The target is flavodoxin from Bacteroidota.

Target sequence: MKTGLFYGTGTEKTTFVANKIRKAFGEDQIDIIPVESAWKRDFEAYDHIIAGTSTWFDGELPTYWDEIIPELVTLDLKNKKVAIFGLGDQTNYPDNFADGVGILADAFTSCGATLVGETSSDDYFFNASKALKNGKLLGLVLDLENQPDQTDKRIERWVKQLKEAFG

Starting minibinder: RIIDEDSAETQQAFIEIVKAHPNDEDAAYAEMLAFYRENGINPERLSQRWFGKIAEKVRRKYGLER

Folding the sequences together gives this model.
């Protein structure tokens, strides 16, 4: 079983979180795929996908994710498991909290991937999020601006959850 | 100086550039490309289609003319 970690490697905050996830998961058990230069077929190479994103402005994906989504959704990703992580700022963007997580989750599931790694929304204060569905967040949300001391705990718990879900 | 592409500083610069060119999206895009170059961000990664989508949201949020 191959695990690929897809995120914007030219970004500081997402790279910071991705490196912590990679270390907790096991560095020799996970490949890094820079989304900025990925082909849609790079997603087909992995049985387990971890995808990370920030959220721009009022609920948009960054350009490098937005550019690949139209090609990604043409793939058949059945039998693949996907876990999403993302950055949010509940104070400055309470109406679009970590929306990128939700947008990616919808894109991957629309082409057949099984979403894993949903998390509780209990420890956040926001008005609305595309990442929120049926009372759960569709992935891991990290708020480096308002809750930096929670980052390591959230990652550790999530990686444990992912290892169980990935098998 | 090098500024992260997804940083609050980059996103604020985006807003200010769009506000400065509310009726000239080509000028706004060119200025944002210049911001990328000046701050060590690869300008080839800034899609004009994506820029236009986000700029429209900024214009609506701040009541700017098209």
């Amino acid at each position: 079983m191959k695990t690929g970690l897809f995120y914007g490697t030219g970004t500081e905050k997402t790279t910071f979180v991705a490196n912590k996830i990679r270390k907790a998961f096991g560095e020799d058990q996970i490949d890094i795929i820079p989304v900025e230069s990925a082909w849609k077929r790079d997603f087909e190479a992995y049985d387990h996908i971890i995808a990370g994103t920030s959220t721009w402005f009022d609920g948009e994906l960054p350009t490098y994710w937005d550019e690949i989504i139209p090609e990604l959704v043409t793939l058949d990703l059945k039998n693949k498991k996907v876990a999403i992580f993302g950055l949010g700022d509940q104070t400055n963007y309470p109406d679009n909290f970590a929306d990128g997580v939700g947008i990616l989750a919808d894109a991957f599931t629309s082409c057949g991937a099984t979403l894993v790694g949903e998390t509780s929304s209990d420890d956040y204060f926001f008005n609305a999020s595309k990442a929120l569905k049926n009372g759960k967040l569709l992935g891991l949300v990290l708020d480096l601006e308002n809750q930096p001391d929670q980052t390591d705990k959230r990652i550790e718990r999530w990686v444990k959850q992912l290892k169980e879900a990935f098998g | 100086r090098i500024i992260d592409e997804d940083s609050a500083e980059t996103q604020q610069a985006f807003i200010e550039i769009v506000k400065a060119h509310p009726n000239d999206e080509d000028a706004a895009y060119a200025e944002m490309l210049a911001f990328y170059r000046e701050n060590g961000i690869n300008p080839e990664r800034l899609s004009q289609r994506w820029f236009g989508k986000i700029a429209e949201k900024v214009r609506r949020k701040y009541g700017l003319e098209r």

All structures and binding effects here are model predictions, and experiments might show something different.

## Mutant 1: Asp4Thr

The starting binder serves as the first template. Its loop residue Asp4, here replaced by threonine, rests against the target's Thr11 and Glu12 and hydrogen-bonds to the backbone of Glu12 and Lys13. The substitution is predicted to impair binding. The mutant has no reliable placement, which suggests that aspartate's backbone bonds outweigh its repulsion from Glu12.

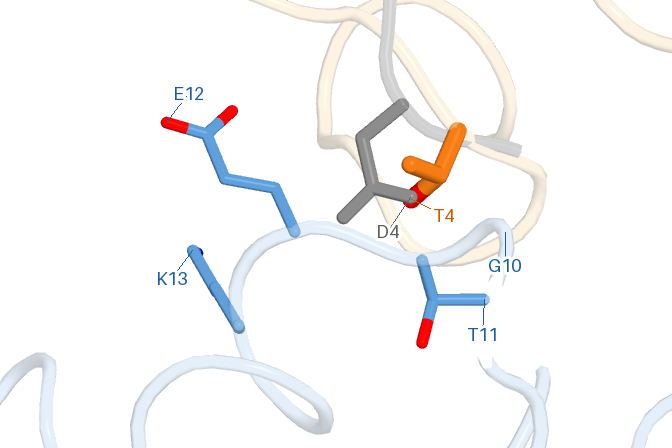
Asp4Thr, with the old side chain in gray, the new one in orange, and target residues Gly10 to Lys13 in blue. Dashes in these pictures mark polar contacts in a single prediction; the text counts only contacts that most of the models share.

## Mutant 2: Ala8Tyr

Ala8, in the binder's first helix, has no steady contact with the target. With tyrosine there, the modelled interface improves, and this mutant becomes the template. The ring only grazes the target's Tyr93, while the backbone of binder Glu5 gains a hydrogen bond to target Trp56. The benefit may come from both the longer reach and this adjustment of the loop.

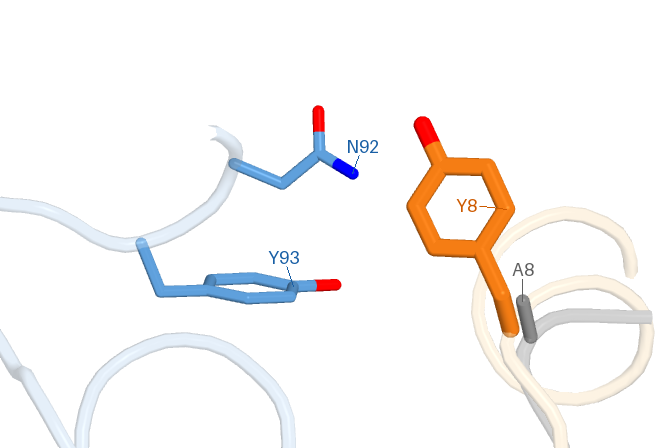
Ala8Tyr beside the target's Asn92 and Tyr93.

## Mutant 3: Asp6Leu

Leucine replaces the binder's Asp6, a loop residue hydrogen-bonded to the target's Thr11, Ser54 and Tyr64. The mutant is expected to be a much weaker binder, and no dependable complex emerges. Although similar in size to aspartate, leucine cannot accept hydrogen bonds and probably leaves this hydroxyl-rich site unsatisfied.

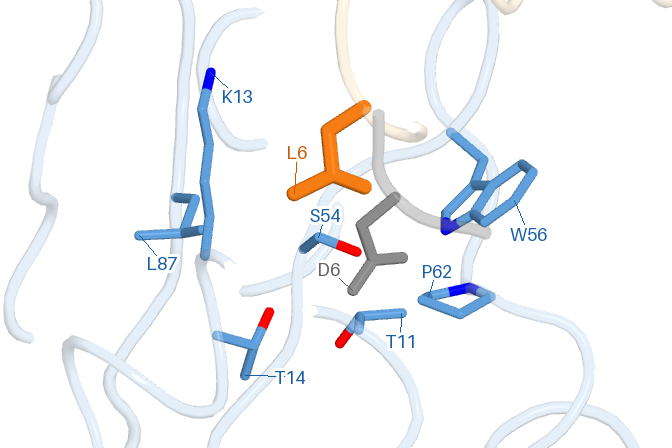
Asp6Leu among target residues including Thr11, Ser54 and Trp56.

## Mutant 4: Asp6Phe and Gln11Asn

The same aspartate becomes phenylalanine, while Gln11 in the first helix shortens to asparagine. That glutamine lies against the target's Trp56 and hydrogen-bonds to Tyr93 and the Phe57 backbone. The pair is expected to hurt, and the new contacts are uncertain. A ring may be unsuited to the polar site and a shorter amide may not reach its partners, but these effects cannot be separated.

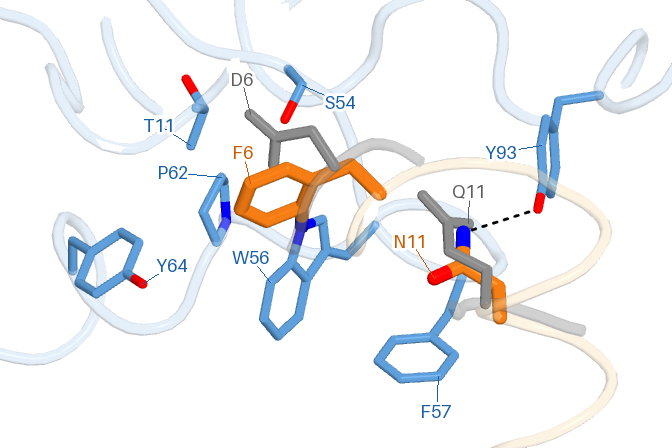
Asp6Phe and Gln11Asn near the target's Thr11, Ser54, Trp56, Phe57 and Tyr93.

## Mutant 5: Lys57Arg

Lys57, in the binder's third helix, forms a salt bridge with the target's Glu60, touches Phe57 and bonds to the Asp58 backbone. Arginine here is predicted to leave binding about the same, so the template keeps lysine. In a shifted pose, arginine retains the bridge and hydrogen-bonds to the target's Thr63 and Leu61 backbone. Either positive side chain seems to suit this acidic patch.

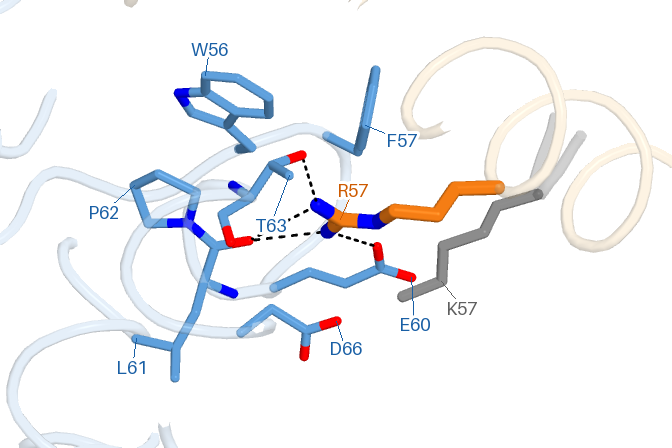
Lys57Arg with the target's Glu60, Leu61, Thr63 and their neighbours.

## Mutant 6: Phe14Ile

Isoleucine replaces Phe14, a first-helix residue that leans on the target's Trp56. The modelled interface is about as good as before, and the substitution is not kept. The binder repositions so that Ile14 meets target Phe57 and binder Arg1 pairs with target Glu145, while some loop contacts disappear. Gains and losses apparently cancel.

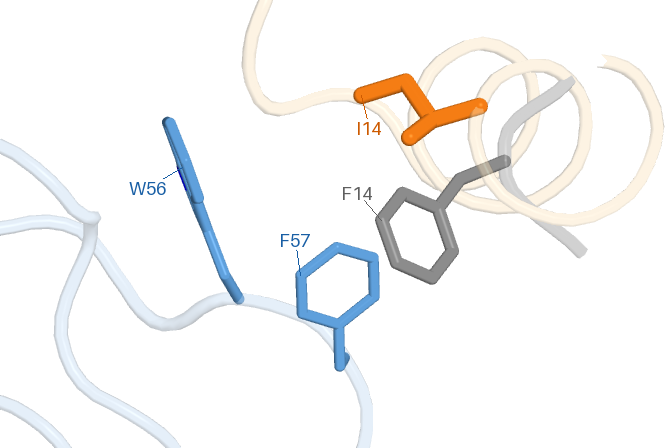
Phe14Ile beside the target's Trp56 and Phe57.

## Mutant 7: Glu5Met and Asp6Gln

These substitutions alter adjacent loop residues: Glu5, whose backbone bonds to the target's Trp56, and Asp6 at the hydroxyl-rich site. Together they are predicted to impair binding, leaving the binder's position unresolved. Glutamine can hydrogen-bond but is longer than aspartate and neutral, so the site may need more than polarity alone. Methionine could also contribute to the loss.

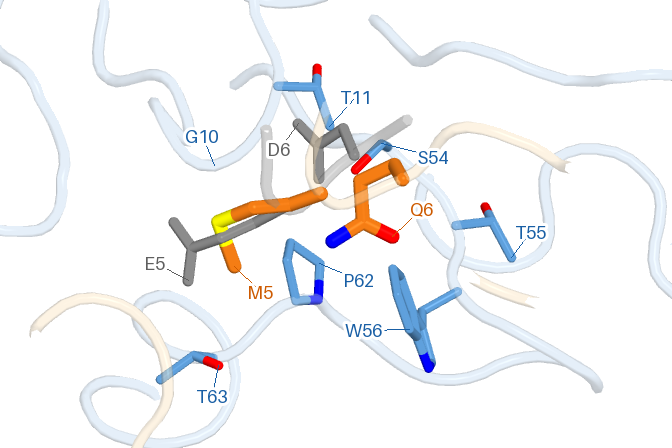
Glu5Met and Asp6Gln near the target's Thr11, Ser54 and Trp56.

## Mutant 8: Lys57Gln

Glutamine takes the place of binder Lys57, the salt-bridge partner of target Glu60. The mutant is expected to be a weaker binder. Its contacts cannot be assigned with confidence, but the contrast with arginine suggests that positive charge matters here.

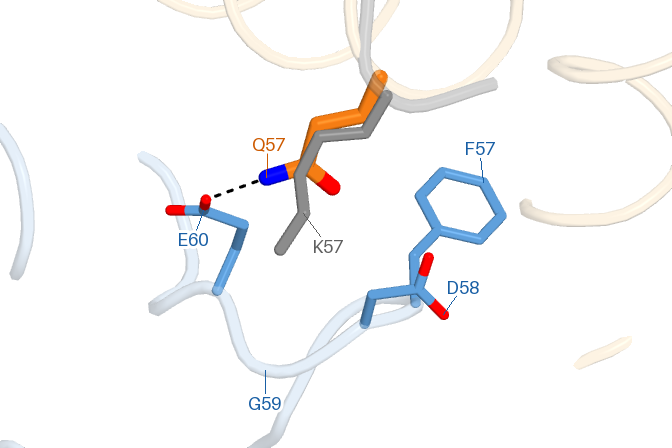
Lys57Gln alongside target residues Phe57 to Glu60.

## Mutant 9: Asp4Tyr and Glu5Leu

In the template, Asp4 touches the target's Thr11 and bonds to the Glu12 backbone, while Glu5 engages target Trp56 through its own backbone. Replacing them with tyrosine and leucine is expected to hurt badly. No convincing arrangement is found. Loss of the aspartate is a plausible cause, as with Asp4Thr, and the bulky ring or the leucine may add to it.

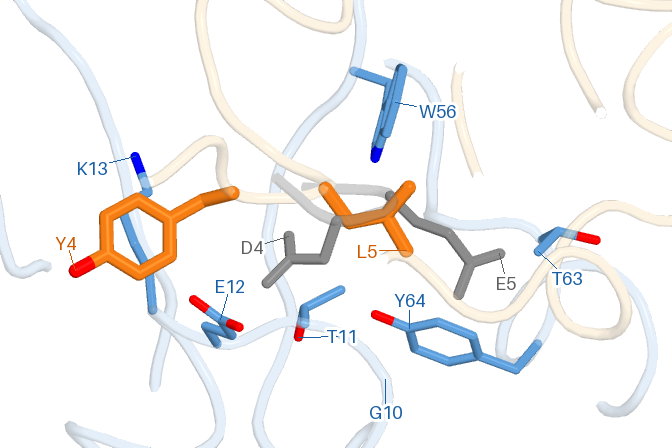
Asp4Tyr and Glu5Leu near the target's Thr11, Glu12, Lys13 and Trp56.

## Mutant 10: Phe14Tyr and Lys61Gln

Binder Phe14, next to target Trp56, gains a hydroxyl. Lys61 in the third helix, which touches the target's Phe57 and forms a salt bridge with Asp58, becomes glutamine. The modelled interface improves greatly, and both substitutions enter the template.

The binder shifts, bringing Tyr14 against target Phe57. Gln61 hydrogen-bonds to the target's Glu60 and Asp58 backbone, while binder Arg1 and Asp4 gain contacts with target Glu145 and Lys13, respectively. Phe14Ile makes some of the same changes without benefit, which hints at a role for the new amide, but neither substitution is tested alone.

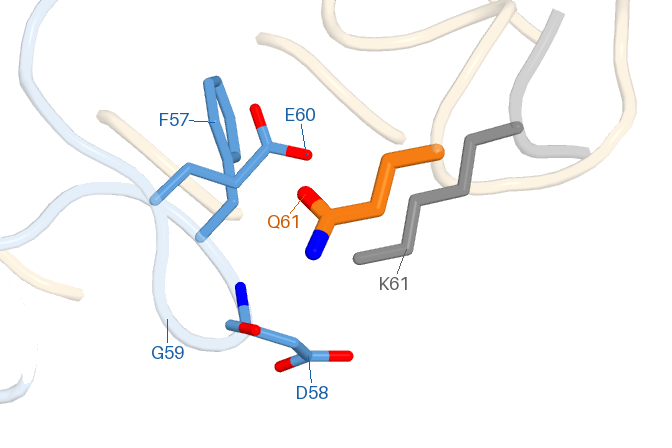
Lys61Gln alongside the target's Phe57, Asp58, Gly59 and Glu60.

## Mutant 11: Gln11Ala and Lys57Asn

The binder's Gln11 now lies against the target's Trp56 and Phe57 and bonds to the latter's backbone. Binder Lys57 bridges to target Glu60 and Asp66 and bonds to the Leu61 backbone. Shortening them to alanine and asparagine is predicted to impair binding severely. Ala11 keeps only a contact with Phe57, and Asn57 scarcely reaches Glu60. Lost polar interactions at either position, or both, are the likely cause.

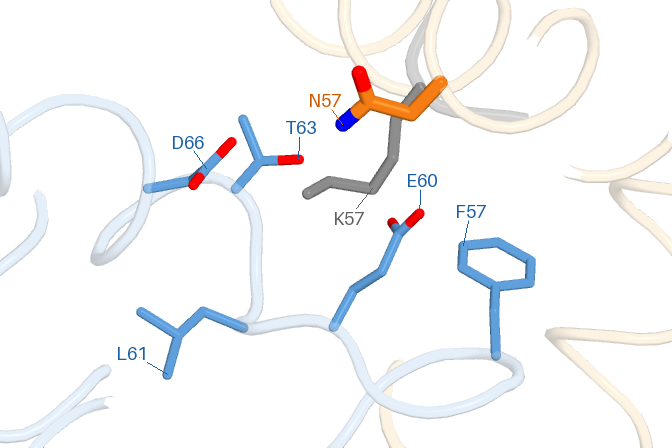
Lys57Asn with the target's Phe57, Glu60, Leu61, Thr63 and Asp66.

## Mutant 12: Trp50Leu

Leucine replaces Trp50, a third-helix residue in contact with the target's Thr63, Tyr64 and Glu67. The mutant is expected to be a much stronger binder and becomes the template. Leu50 touches only Thr63, which binder Ile54 now reaches as well. A smaller side chain may let the helix settle more comfortably, though the contacts alone do not explain so large a gain.

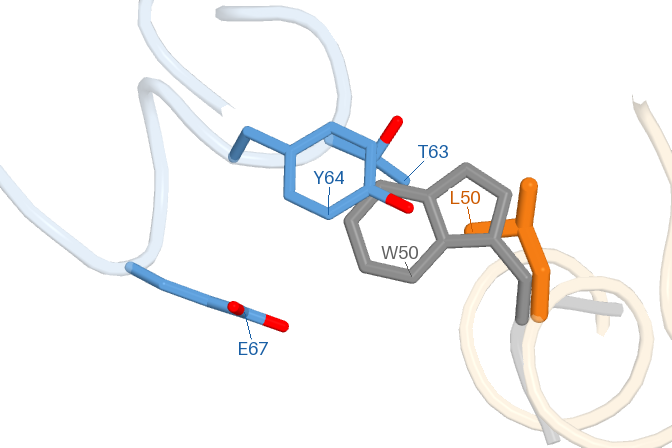
Trp50Leu beside the target's Thr63, Tyr64 and Glu67.

## Mutant 13: Gln11Ile

Binder Gln11, still against the target's Trp56 and Phe57, becomes isoleucine. The modelled interface deteriorates sharply, with no well-defined binding mode. A hydrophobic residue might seem apt beside aromatic rings, but this one cannot make glutamine's hydrogen bond to the Phe57 backbone, and its branched shape may fit poorly.

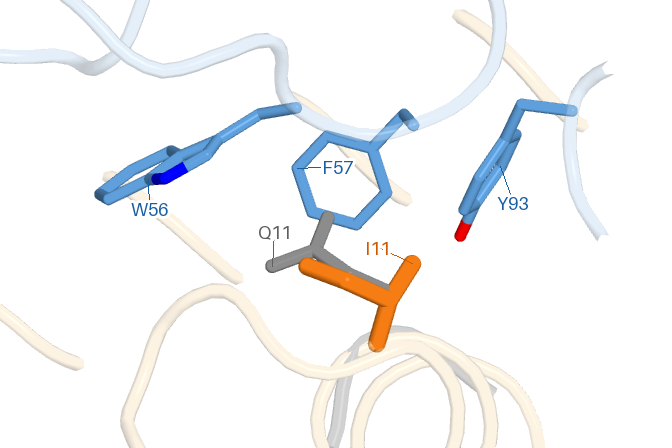
Gln11Ile among the target's Trp56, Phe57 and Tyr93.

## Mutant 14: Lys57Leu

Leucine replaces binder Lys57, which pairs with the target's Glu60 and Asp66 and bonds to the Leu61 backbone. The substitution is expected to hurt greatly. Leu57 nestles against target Phe57 and Glu60 but makes none of those polar interactions. Nonpolar contact appears to be a poor exchange for complementary charge.

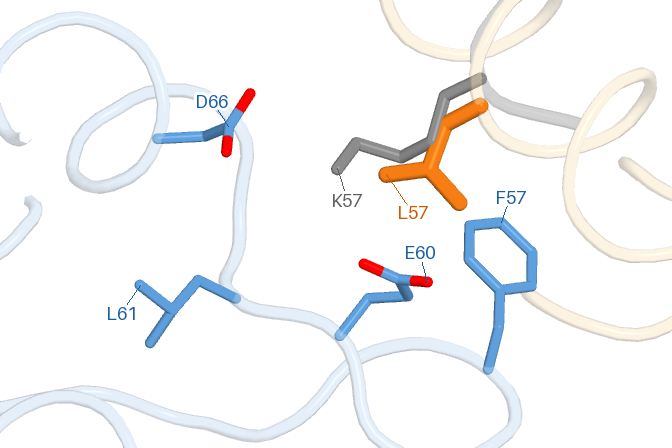
Lys57Leu with the target's Phe57, Glu60, Leu61 and Asp66.

## Mutant 15: Ile2Arg and Gln11Tyr

Loop residue Ile2, which rests on the target's Glu12 and Lys13, becomes arginine, and Gln11, beside target Trp56 and Phe57, becomes tyrosine. The mutant is expected to be a far weaker binder.

Arg2 forms a salt bridge with Glu12. Tyr11 touches the target's Trp56, Phe57 and Tyr93, and its hydrogen bond goes to the backbone of Thr55 instead of Phe57. Meanwhile, binder Asp4 and Ser7 lose their bonds to Glu12 and Lys13, respectively. The new contacts probably fail to repay what they displace.

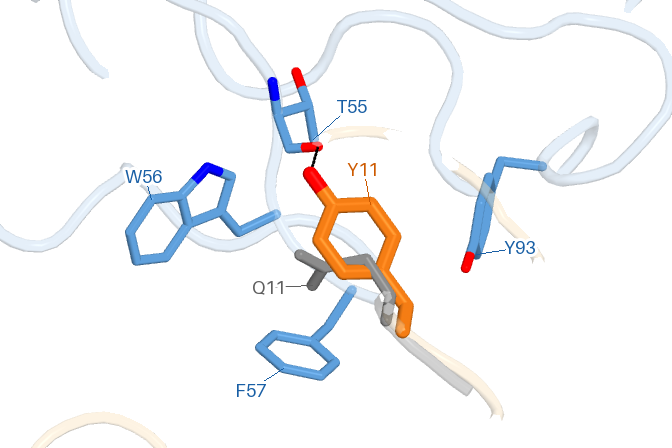
Gln11Tyr among the target's Thr55, Trp56, Phe57 and Tyr93.

## Mutant 16: Tyr8Glu and Ile15Val

In the first helix, Tyr8 now sits against the target's Asn92 and Tyr93, and Ile15 against its Phe57. Changing them to glutamate and valine is predicted to impair binding greatly. Glu8 hydrogen-bonds to Tyr93, Val15 hardly reaches Phe57, and binder Arg1 loses its bridge to target Glu145. Thinner packing, added negative charge near an acidic surface, or both may be responsible.

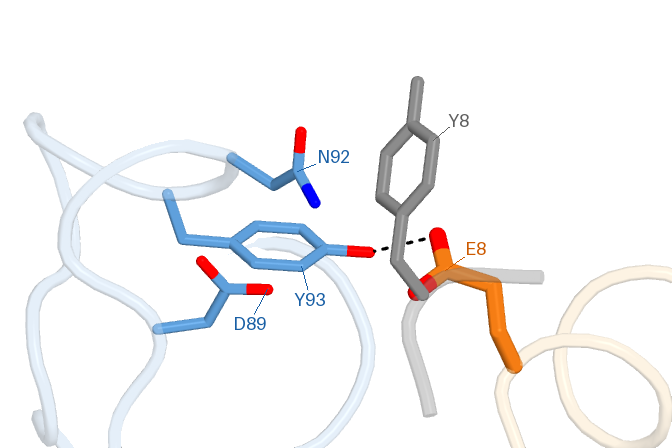
Tyr8Glu near the target's Asp89, Asn92 and Tyr93.

## What the predictions favor

The best design is mutant 12, which carries Ala8Tyr, Phe14Tyr, Trp50Leu and Lys61Gln and is expected to be a far stronger binder than the starting sequence.

Final minibinder: RIIDEDSYETQQAYIEIVKAHPNDEDAAYAEMLAFYRENGINPERLSQRLFGKIAEKVRRQYGLER

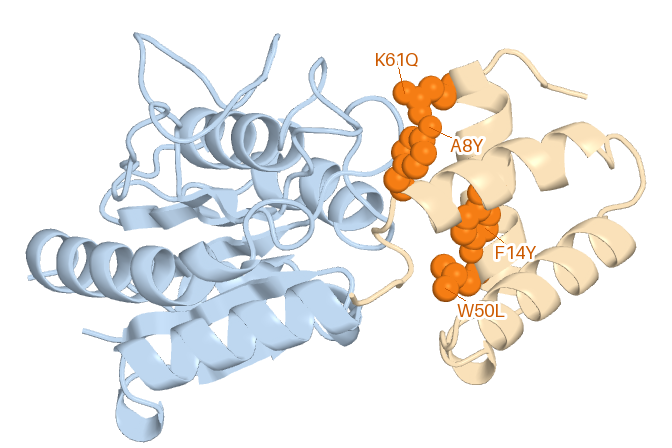
The final complex, with the target in pale blue, the binder in pale orange, and side chains that differ from the start as orange spheres.

In the binder's opening loop, the predictions favor short, charged hydrogen-bond acceptors: Asp4 for the target backbone at Glu12 and Lys13, and Asp6 for the site around Thr11 and Ser54. In the first helix, they favor Gln11, which combines contact with target Trp56 and Phe57 with a backbone hydrogen bond. Around it, Tyr8 reaches target Tyr93, and Tyr14 and Ile15 cover target Phe57.

In the third helix, they favor lysine or arginine at position 57, facing the target's Glu60, and leucine over tryptophan at position 50, facing its Thr63. Not every salt bridge needs preserving, since neutral Gln61 does well in combination with Tyr14.

The predictions argue against nonpolar or bulky replacements for the loop aspartates, giving up glutamine at position 11, and neutralizing position 57. They also caution against adding contacts at the cost of existing hydrogen bonds.